Antibody Fv mutations against a (2Fe-2S) ferredoxin

This largely helical site on a (2Fe-2S) ferredoxin from Holophagaceae mixes charged side chains with nonpolar ones. A binder must cover the greasy surface while compensating any charges it shields from water. All structures and outcomes here come from prediction and scoring, not from measurement.

Target: MPEIPVPPAPEEDAAKSPVIDTPIRRQVLVCTHTSCAANGSGAVLEAFRRILADEQLLFHKGNRKGSVSCTHCGSIGFCAIGPAVMVYPDGIWYAHVQPGDVPEIIESHIKGGRPVERLVRKRLG

Starting Fv: VH: EVQLVQSGAEVKKPGSSVKVSCKASGGIFSNLSLSWVRQAPGQGLEWMGVISILLDTTNYAQKFQGRVTITADESTSTAYMELSSLRSEDTAVYYCARVRLSRGGVDSWGQGTLVTVSS VL: NFMLTQPHSVSESPGKTVTISCTRSSGNIGGNPIQWYQQRPGSAPTTVIYENNKRPSGVPDRFSGSIDSSSNSASLTISGLKTEDEADYYCQSYDYATNVMVFGGGTKLTVL

Co-folded model of the target and the binder:
């Protein structure tokens, strides 16, 4: 009699993955790869994280109810015109973002659903 | 709403240090950015520095660099400002302040802590 | 970082209008949002204007804020002055790149 493969155990370990069981609605990615870092993207990343946390939006270890994840990423193919910031699932890519632009992006786009058009360089989808 | 309650008034001798506490309630402590602002008698508001608790980073005004240390204890939801090598010019009311970063300004002020430096 | 400069004092009669200026030393006034605080003796400051021209809940609409790029300054305007408006007023800005608060030197408003 051929043996029937045993189904994998219930996904208890997969259910412990932070991504699966989180209320995240949006991802903010700040490119910190070489060209963007040279253009000051580190300060942009920090501004996003500070302000998102202050607004009780940032998902992190101390706030598992945060609806926005904000992390750095590698190059996405246009870092030379950075600092580049991408918002998903919206598919909005911003270019030349400065730390002073971050409050407007959070208030208008992240909270209000309206991209900051002067900074938009690409729309996916 | 974030509420900030500070430790009581202190009298200090020149050359000593003072450590003022600021207990925060109402919100997630690790999400806050807390600034310290002082005001000498009859003088204006003077920013001393800030802690971003999430990032565990501080930034100090140049005037206080080397004398001020701002820390936070997440287990007690309390921030601290320590000022060393006290002089009579450090006599002031010391405020902790929650900065609402989306607005770029203070949203909540502590009640203030008078520190008097006299021989 | 930039500095914010205010007049040391201003005065005006009840019922009149006063304007308190806040001039930025370098960079554009519109590059960083301006807050205004009122402080009475013995009390912590309170916000009367944020983000250049917005009022917190509970602040009367006779308080208004503006910025002017040609003079590189912000203004707090108080119309219909009341004796209770007598206080110190501070402008403040925030540099998001460096996480620094900048305060103006303060203006004493006297209502005569």
């Amino acid at each position: 009699m051929p043996e029937i493969p045993v189904p994998p155990a219930p996904e208890e370990d997969a259910a412990k993955s932070p991504v699966i069981d989180t209320p995240i609605r949006r991802q903010v990615l700040v490119c910190t790869h070489t060209s963007c870092a040279a253009n000051g993207s580190g300060a942009v990343l920090e501004a996003f994280r500070r302000i998102l946390a202050d607004e009780q939006l940032l998902f992190h270890k101390g706030n598992r109810k945060g609806s926005v994840s904000c992390t750095h990423c590698g190059s996405i193919g246009f870092c030379a015109i950075g600092p580049a910031v991408m918002v998903y699932p919206d598919g909005i890519w911003y270019a030349h973002v400065q730390p002073g632009d971050v409050p407007e992006i959070i208030e208008s786009h992240i909270k209000g659903g309206r991209p900051v058009e002067r900074l938009v360089r690409k729309r996916l989808g | 709403e974030v509420q900030l309650v500070q430790s009581g008034a202190e009298v200090k001798k020149p050359g000593s240090s003072v450590k003022v506490s600021c207990k925060a309630s109402g919100g997630i402590f690790s999400n806050l950015s807390l600034s310290w602002v002082r005001q000498a008698p009859g003088q204006g508001l003077e920013w001393m520095g800030v802690i971003s608790i999430l990032l565990d980073t501080t930034n100090y005004a140049q005037k206080f660099q080397g004398r001020v240390t701002i820390t936070a204890d997440e287990s007690t939801s309390t921030a601290y400002m320590e000022l060393s090598s006290l002089r009579s010019e450090d006599t002031a009311v010391y405020y902790c302040a929650r900065v609402r970063l989306s607005r770029g300004g203070v949203d909540s002020w502590g009640q203030g802590t008078l520190v008097t430096v006299s021989s | 970082n930039f500095m914010l400069t205010q007049p040391h004092s201003v005065s005006e009669s009840p019922g009149k209008t006063v304007t308190i200026s806040c001039t930025r030393s370098s960079g554009n006034i519109g590059g960083n949002p301006i807050q205004w605080y009122q402080q009475r003796p013995g009390s912590a400051p309170t916000t009367v204007i944020y983000e250049n021209n917005k009022r917190p809940s509970g602040v009367p609409d006779r308080f208004s804020g503006s910025i002017d790029s040609s003079s590189n300054s912000a203004s707090l305007t108080i119309s219909g002055l009341k004796t209770e408006d007598e206080a110190d007023y501070y402008c403040q800005s925030y540099d998001y790149a460096t996480n620094v608060m900048v305060f103006g030197g303060g203006t004493k408003l006297t209502v005569l």

Numbering is sequential along each chain. Binder residues carry HC (heavy chain) or LC (light chain), and unprefixed residues belong to the target. Each variant is made from, and compared with, the best design so far.

The first variant is HC I28→L/HC S52→R/LC Y96→K. The original isoleucine touches N63, the serine hydrogen-bonds to R50, and the tyrosine covers I51, P99, G100 and P103. The modelled interface deteriorates. The pose shifts, HC L28 meets R49 and H60, HC N31 loses its hydrogen bonds, and LC K96 finds no stable partner. Lysine probably suits the nonpolar patch poorly, though its effect is not isolated.

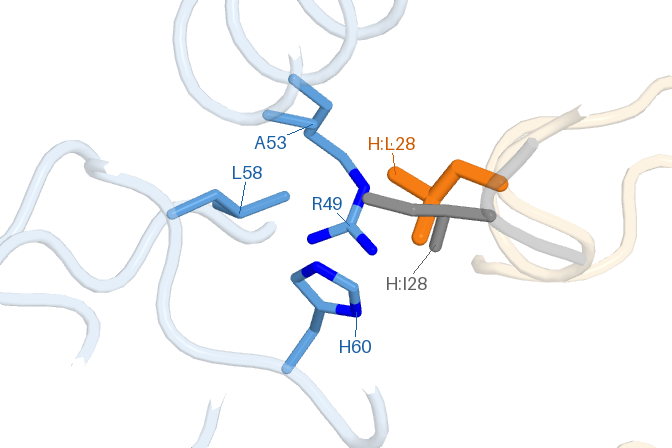
HC I28→L near R49, A53, L58 and H60, with the old binder overlaid on the new pose (old side chain gray, new orange, target residues blue). Dashes in these pictures mark polar contacts in a single prediction; the discussion ignores those that don't recur across predictions.

In HC L55→T/HC V99→H/LC A97→F, the outgoing leucine rests against E46 and R50, the valine grazes D54, and the alanine touches P99. This variant is inferior by the score. Threonine hardly reaches the target, phenylalanine makes no lasting contact, and LC Y96 leaves I51. Lost packing seems to outweigh new polar contacts with E46 and E55.

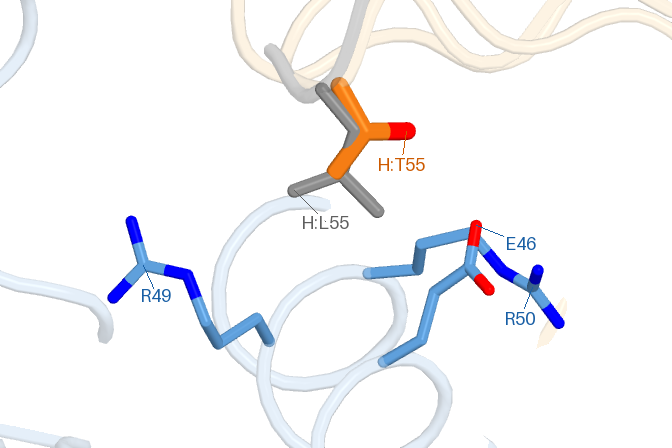
HC L55→T beside E46, R49 and R50.

HC S52→Y/HC R98→H replaces the serine bonded to R50 and the arginine that forms a salt bridge with D54. The calculation strongly disfavors it. No reliable pose emerges, but histidine, shorter and mostly neutral, is unlikely to preserve the bridge.

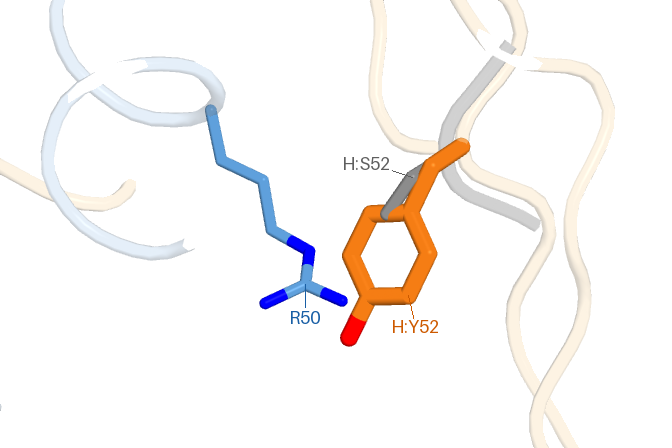
HC S52→Y near R50, overlaid on the earlier pose.

HC L55→E/HC R100→Y changes the leucine on E46 and R50 and an arginine that skims D54 and E55. The modelled interface deteriorates sharply. Placement is uncertain, so repulsion between the glutamate and E46 is only a possibility.

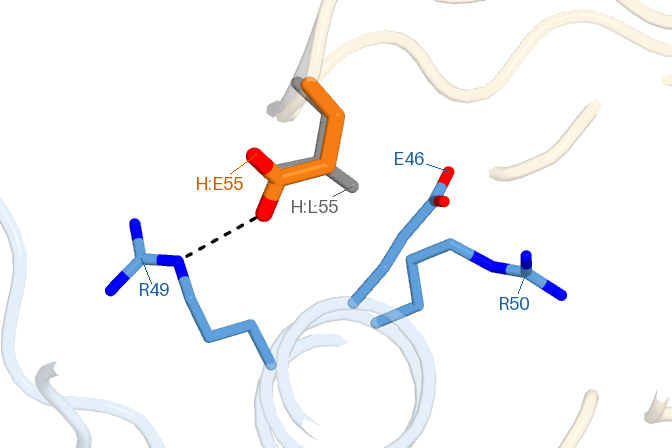
HC L55→E with E46, R49 and R50.

With HC R98→F/LC A97→Y, aromatic rings replace the partner of D54 and the alanine on P99. The result is far inferior by the score and has no dependable pose. Phenylalanine cannot pair with a carboxylate, which may leave D54 uncompensated.

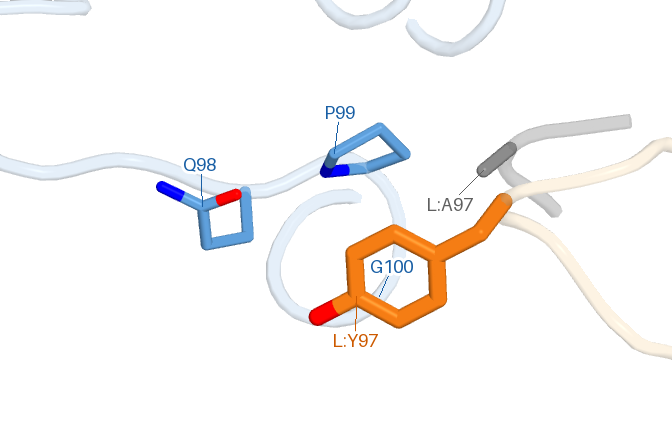
LC A97→Y beside Q98, P99 and G100.

HC L54→T/HC L55→F alters adjacent leucines, the first lying on H60 and the second on E46 and R50. It is heavily disfavored by the calculation. The complex is too uncertain to interpret, although leucine's shape may matter at either position.

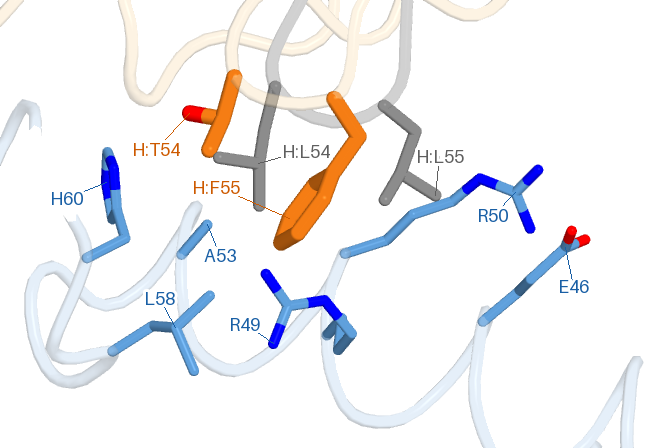
HC L54→T/HC L55→F near E46, R50 and H60, overlaid on the earlier pose.

Next, HC S52→W/HC L54→S enlarges the serine at R50 and shrinks the leucine at H60. Again the modelled interface deteriorates greatly. Without a trustworthy pose, crowding by tryptophan and lost leucine packing remain guesses.

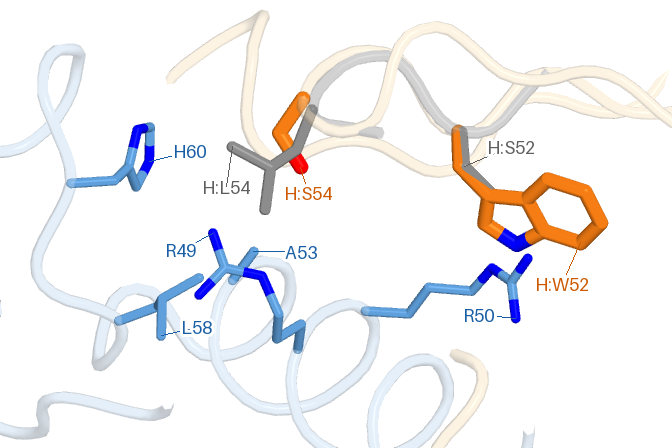
HC S52→W/HC L54→S near R50, A53 and H60, overlaid on the earlier pose.

HC N31→D/HC L54→Y changes the same leucine and an asparagine that hydrogen-bonds to Q56, H60 and the A53 backbone. The calculation disfavors the pair. Tyrosine spreads across R49, A53, L58 and H60, and aspartate keeps a bond to H60, but HC R98 loses its salt bridge with D54. An added acid near D54 may cost more than the wider packing returns.

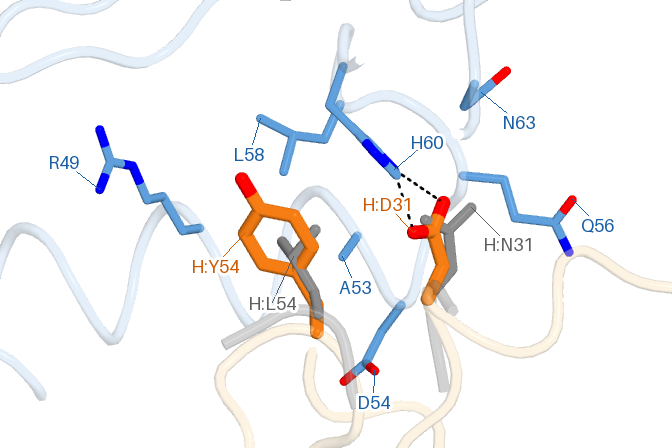
HC N31→D/HC L54→Y among R49, A53, D54 and H60.

HC I28→T/HC N31→S puts small hydroxyl side chains in place of the isoleucine on N63 and the asparagine bonded to A53, Q56 and H60. This variant is far superior by the score and becomes the best design so far. Threonine hydrogen-bonds to Q56, and serine lies against it. HC L54 gains A53, G62 and N63, while HC S52 leaves R50 and HC L55 leaves E46. The smaller residues plausibly let the neighboring loop settle differently, but neither can be credited alone.

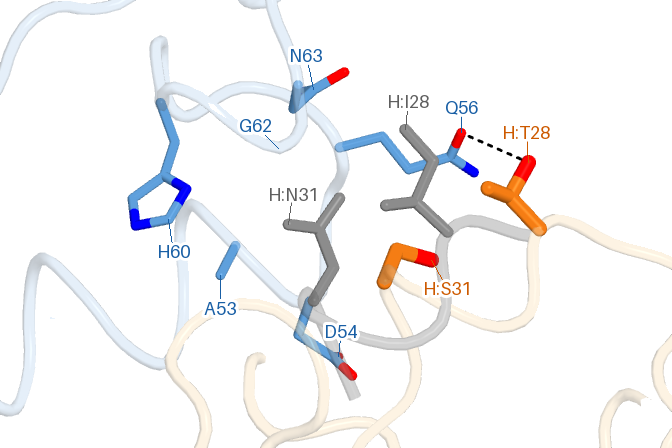
HC I28→T/HC N31→S with A53, Q56, H60 and N63.

HC S31→L/HC V99→Q then swaps the new serine on Q56 and the valine at the edge of D54. The score is essentially unchanged, and the mutations are not kept. Leucine reaches Q56 and N63, and HC R100 pairs with E55, but HC T28 loses its bond to Q56. Gains and losses appear to cancel.

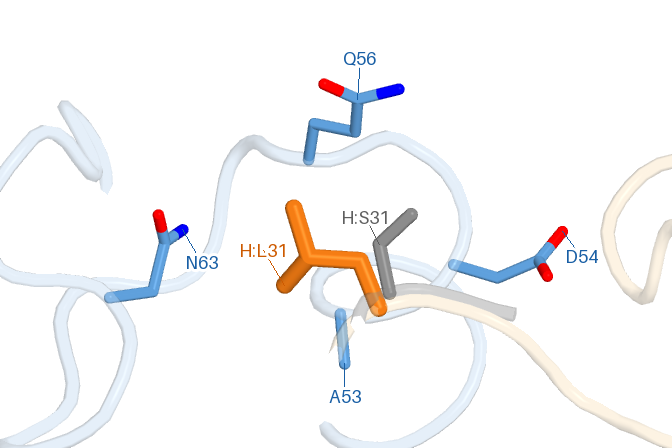
HC S31→L near A53, D54, Q56 and N63.

HC L101→W/LC Y96→I/LC N99→W replaces a leucine lying across R50, I51 and D54, the tyrosine on the proline patch, and an asparagine now hydrogen-bonded to R50. The modelled interface deteriorates severely. HC W101 keeps its backbone bond to D54 but packs only against I51, and LC I96 retains just the prolines. LC W99 covers E46, A47 and R50 without the hydrogen bond, and the D54 salt bridge disappears. Bulk seems a poor substitute for fit here.

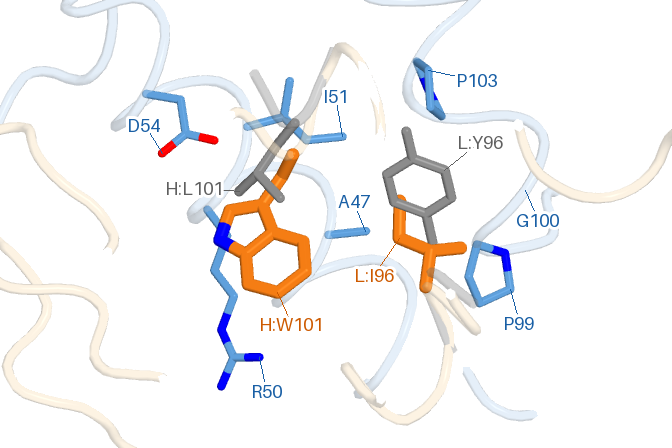
HC L101→W/LC Y96→I with R50, I51, D54, P99 and P103.

In HC S102→L/LC N99→D/LC M101→L, the old serine hydrogen-bonds to E55, the asparagine bonds to R50, and the methionine has no persistent target contact. The calculation favors this variant, and all three mutations carry forward. HC L102 nestles among I51, E55, P103, I106 and E107, while LC D99 forms a salt bridge with R50. HC R100 pairs with E55, though close to the like charge of K111, and LC L101 stays off the target. Nonpolar filling and charge pairing are both plausible contributors.

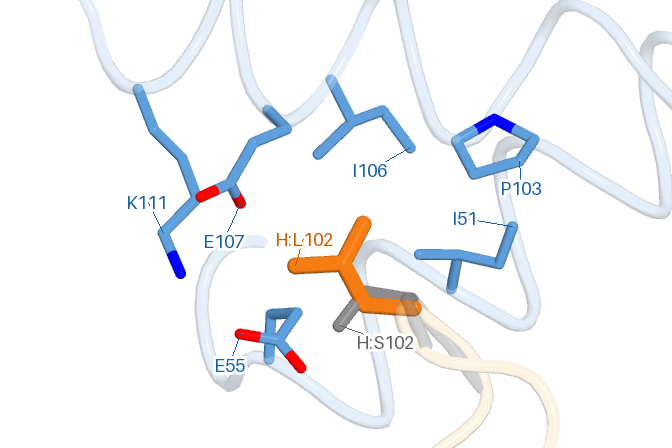
HC S102→L among I51, E55, P103, I106, E107 and K111.

HC L55→W/HC L102→H exchanges the leucine now on R49 and R50 and the one just placed by I51 and I106. By the score it is much inferior. The Fv cannot be placed with confidence; either ring may fit badly where a leucine sat.

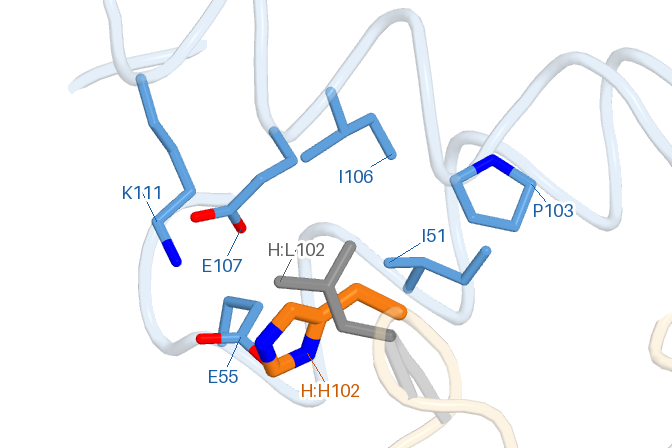
HC L102→H near I51, E55, P103 and I106.

HC S30→N/LC D99→R changes a serine that brushes G62 and reverses the charge paired with R50. The modelled interface deteriorates. Asparagine remains peripheral, while arginine puts a positive charge beside R50, and LC Y96 loses its backbone bond to that residue. Repulsion is the likely cause.

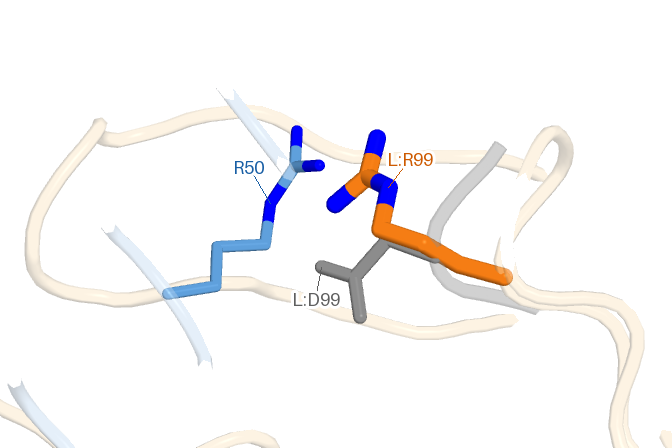
LC D99→R beside R50.

HC L54→H/HC L101→S makes two leucine positions polar, one covering A53, H60, G62 and N63, the other R50, I51 and D54. The calculation disfavors this by a wide margin and yields no credible pose. Loss of nonpolar cover is a reasonable suspicion.

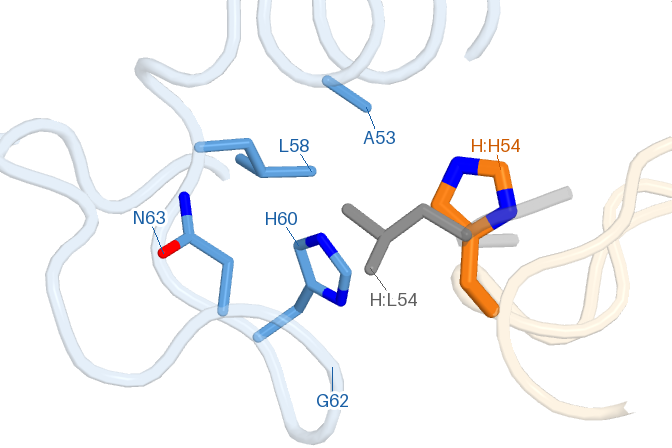
HC L54→H with A53, L58, H60, G62 and N63.

HC L55→T/HC R100→V/LC Y96→M replaces the leucine on R49 and R50, the arginine paired with E55, and the tyrosine over the prolines. It is far inferior by the score. Threonine and valine scarcely reach the target, methionine holds only I51, and HC L54 leaves G62 and N63. These losses probably outweigh any relief of repulsion at K111.

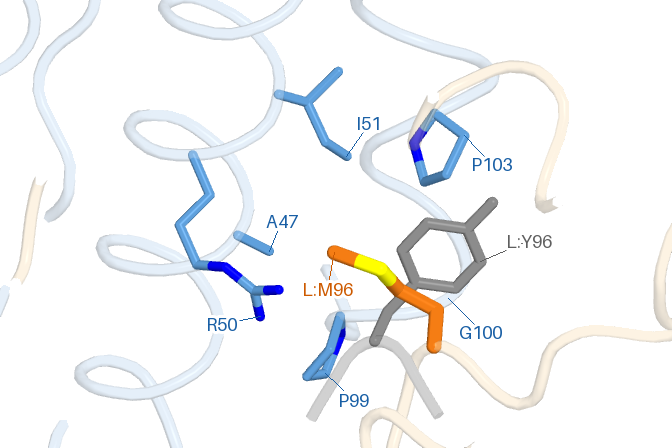
LC Y96→M near R50, I51, P99, G100 and P103.

HC L32→H/HC L55→E mutates a leucine in marginal contact with D54 and the one against R49 and R50. The modelled interface deteriorates steeply, leaving no reliable pose. Despite the nearby arginines, HC position 55 may need nonpolar packing more than an opposite charge, although the histidine could also be responsible.

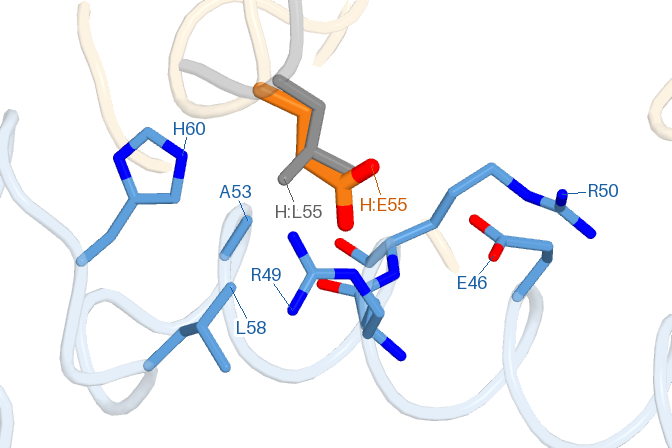
HC L55→E near E46, R49 and R50, overlaid on the earlier pose.

The best design overall is HC I28→T/HC N31→S/HC S102→L/LC N99→D/LC M101→L. It is far superior to the start by the score, and its interface is predicted with confidence.

Final Fv: VH: EVQLVQSGAEVKKPGSSVKVSCKASGGTFSSLSLSWVRQAPGQGLEWMGVISILLDTTNYAQKFQGRVTITADESTSTAYMELSSLRSEDTAVYYCARVRLLRGGVDSWGQGTLVTVSS VL: NFMLTQPHSVSESPGKTVTISCTRSSGNIGGNPIQWYQQRPGSAPTTVIYENNKRPSGVPDRFSGSIDSSSNSASLTISGLKTEDEADYYCQSYDYATDVLVFGGGTKLTVL

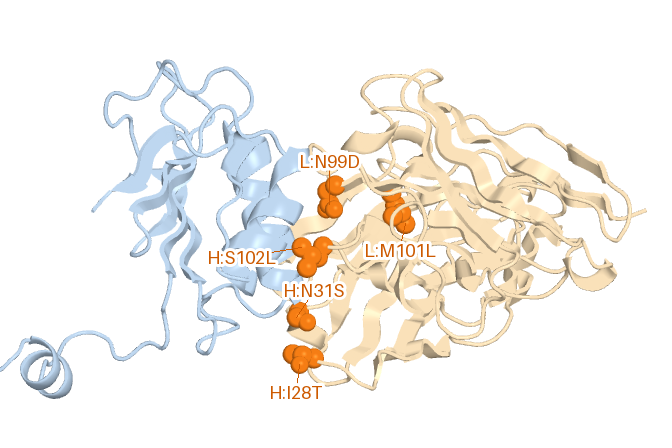
The final complex, with the target pale blue, the binder pale orange and the side chains that differ from the start as orange spheres.

The predictions favor leucines at HC 54, 55, 101 and 102 for packing, and tyrosine at LC 96 across I51 and the prolines. They favor complementary charges beside that packing: HC R98 at D54, HC R100 at E55 and LC D99 at R50. Near Q56, they prefer small hydroxyl side chains at HC 28 and 31 together. They argue against a positive charge facing R50, losing the D54 salt bridge, large residues at HC 52, and polar or aromatic replacements for the packing leucines. Every variant combines mutations, so each single-position preference remains an inference.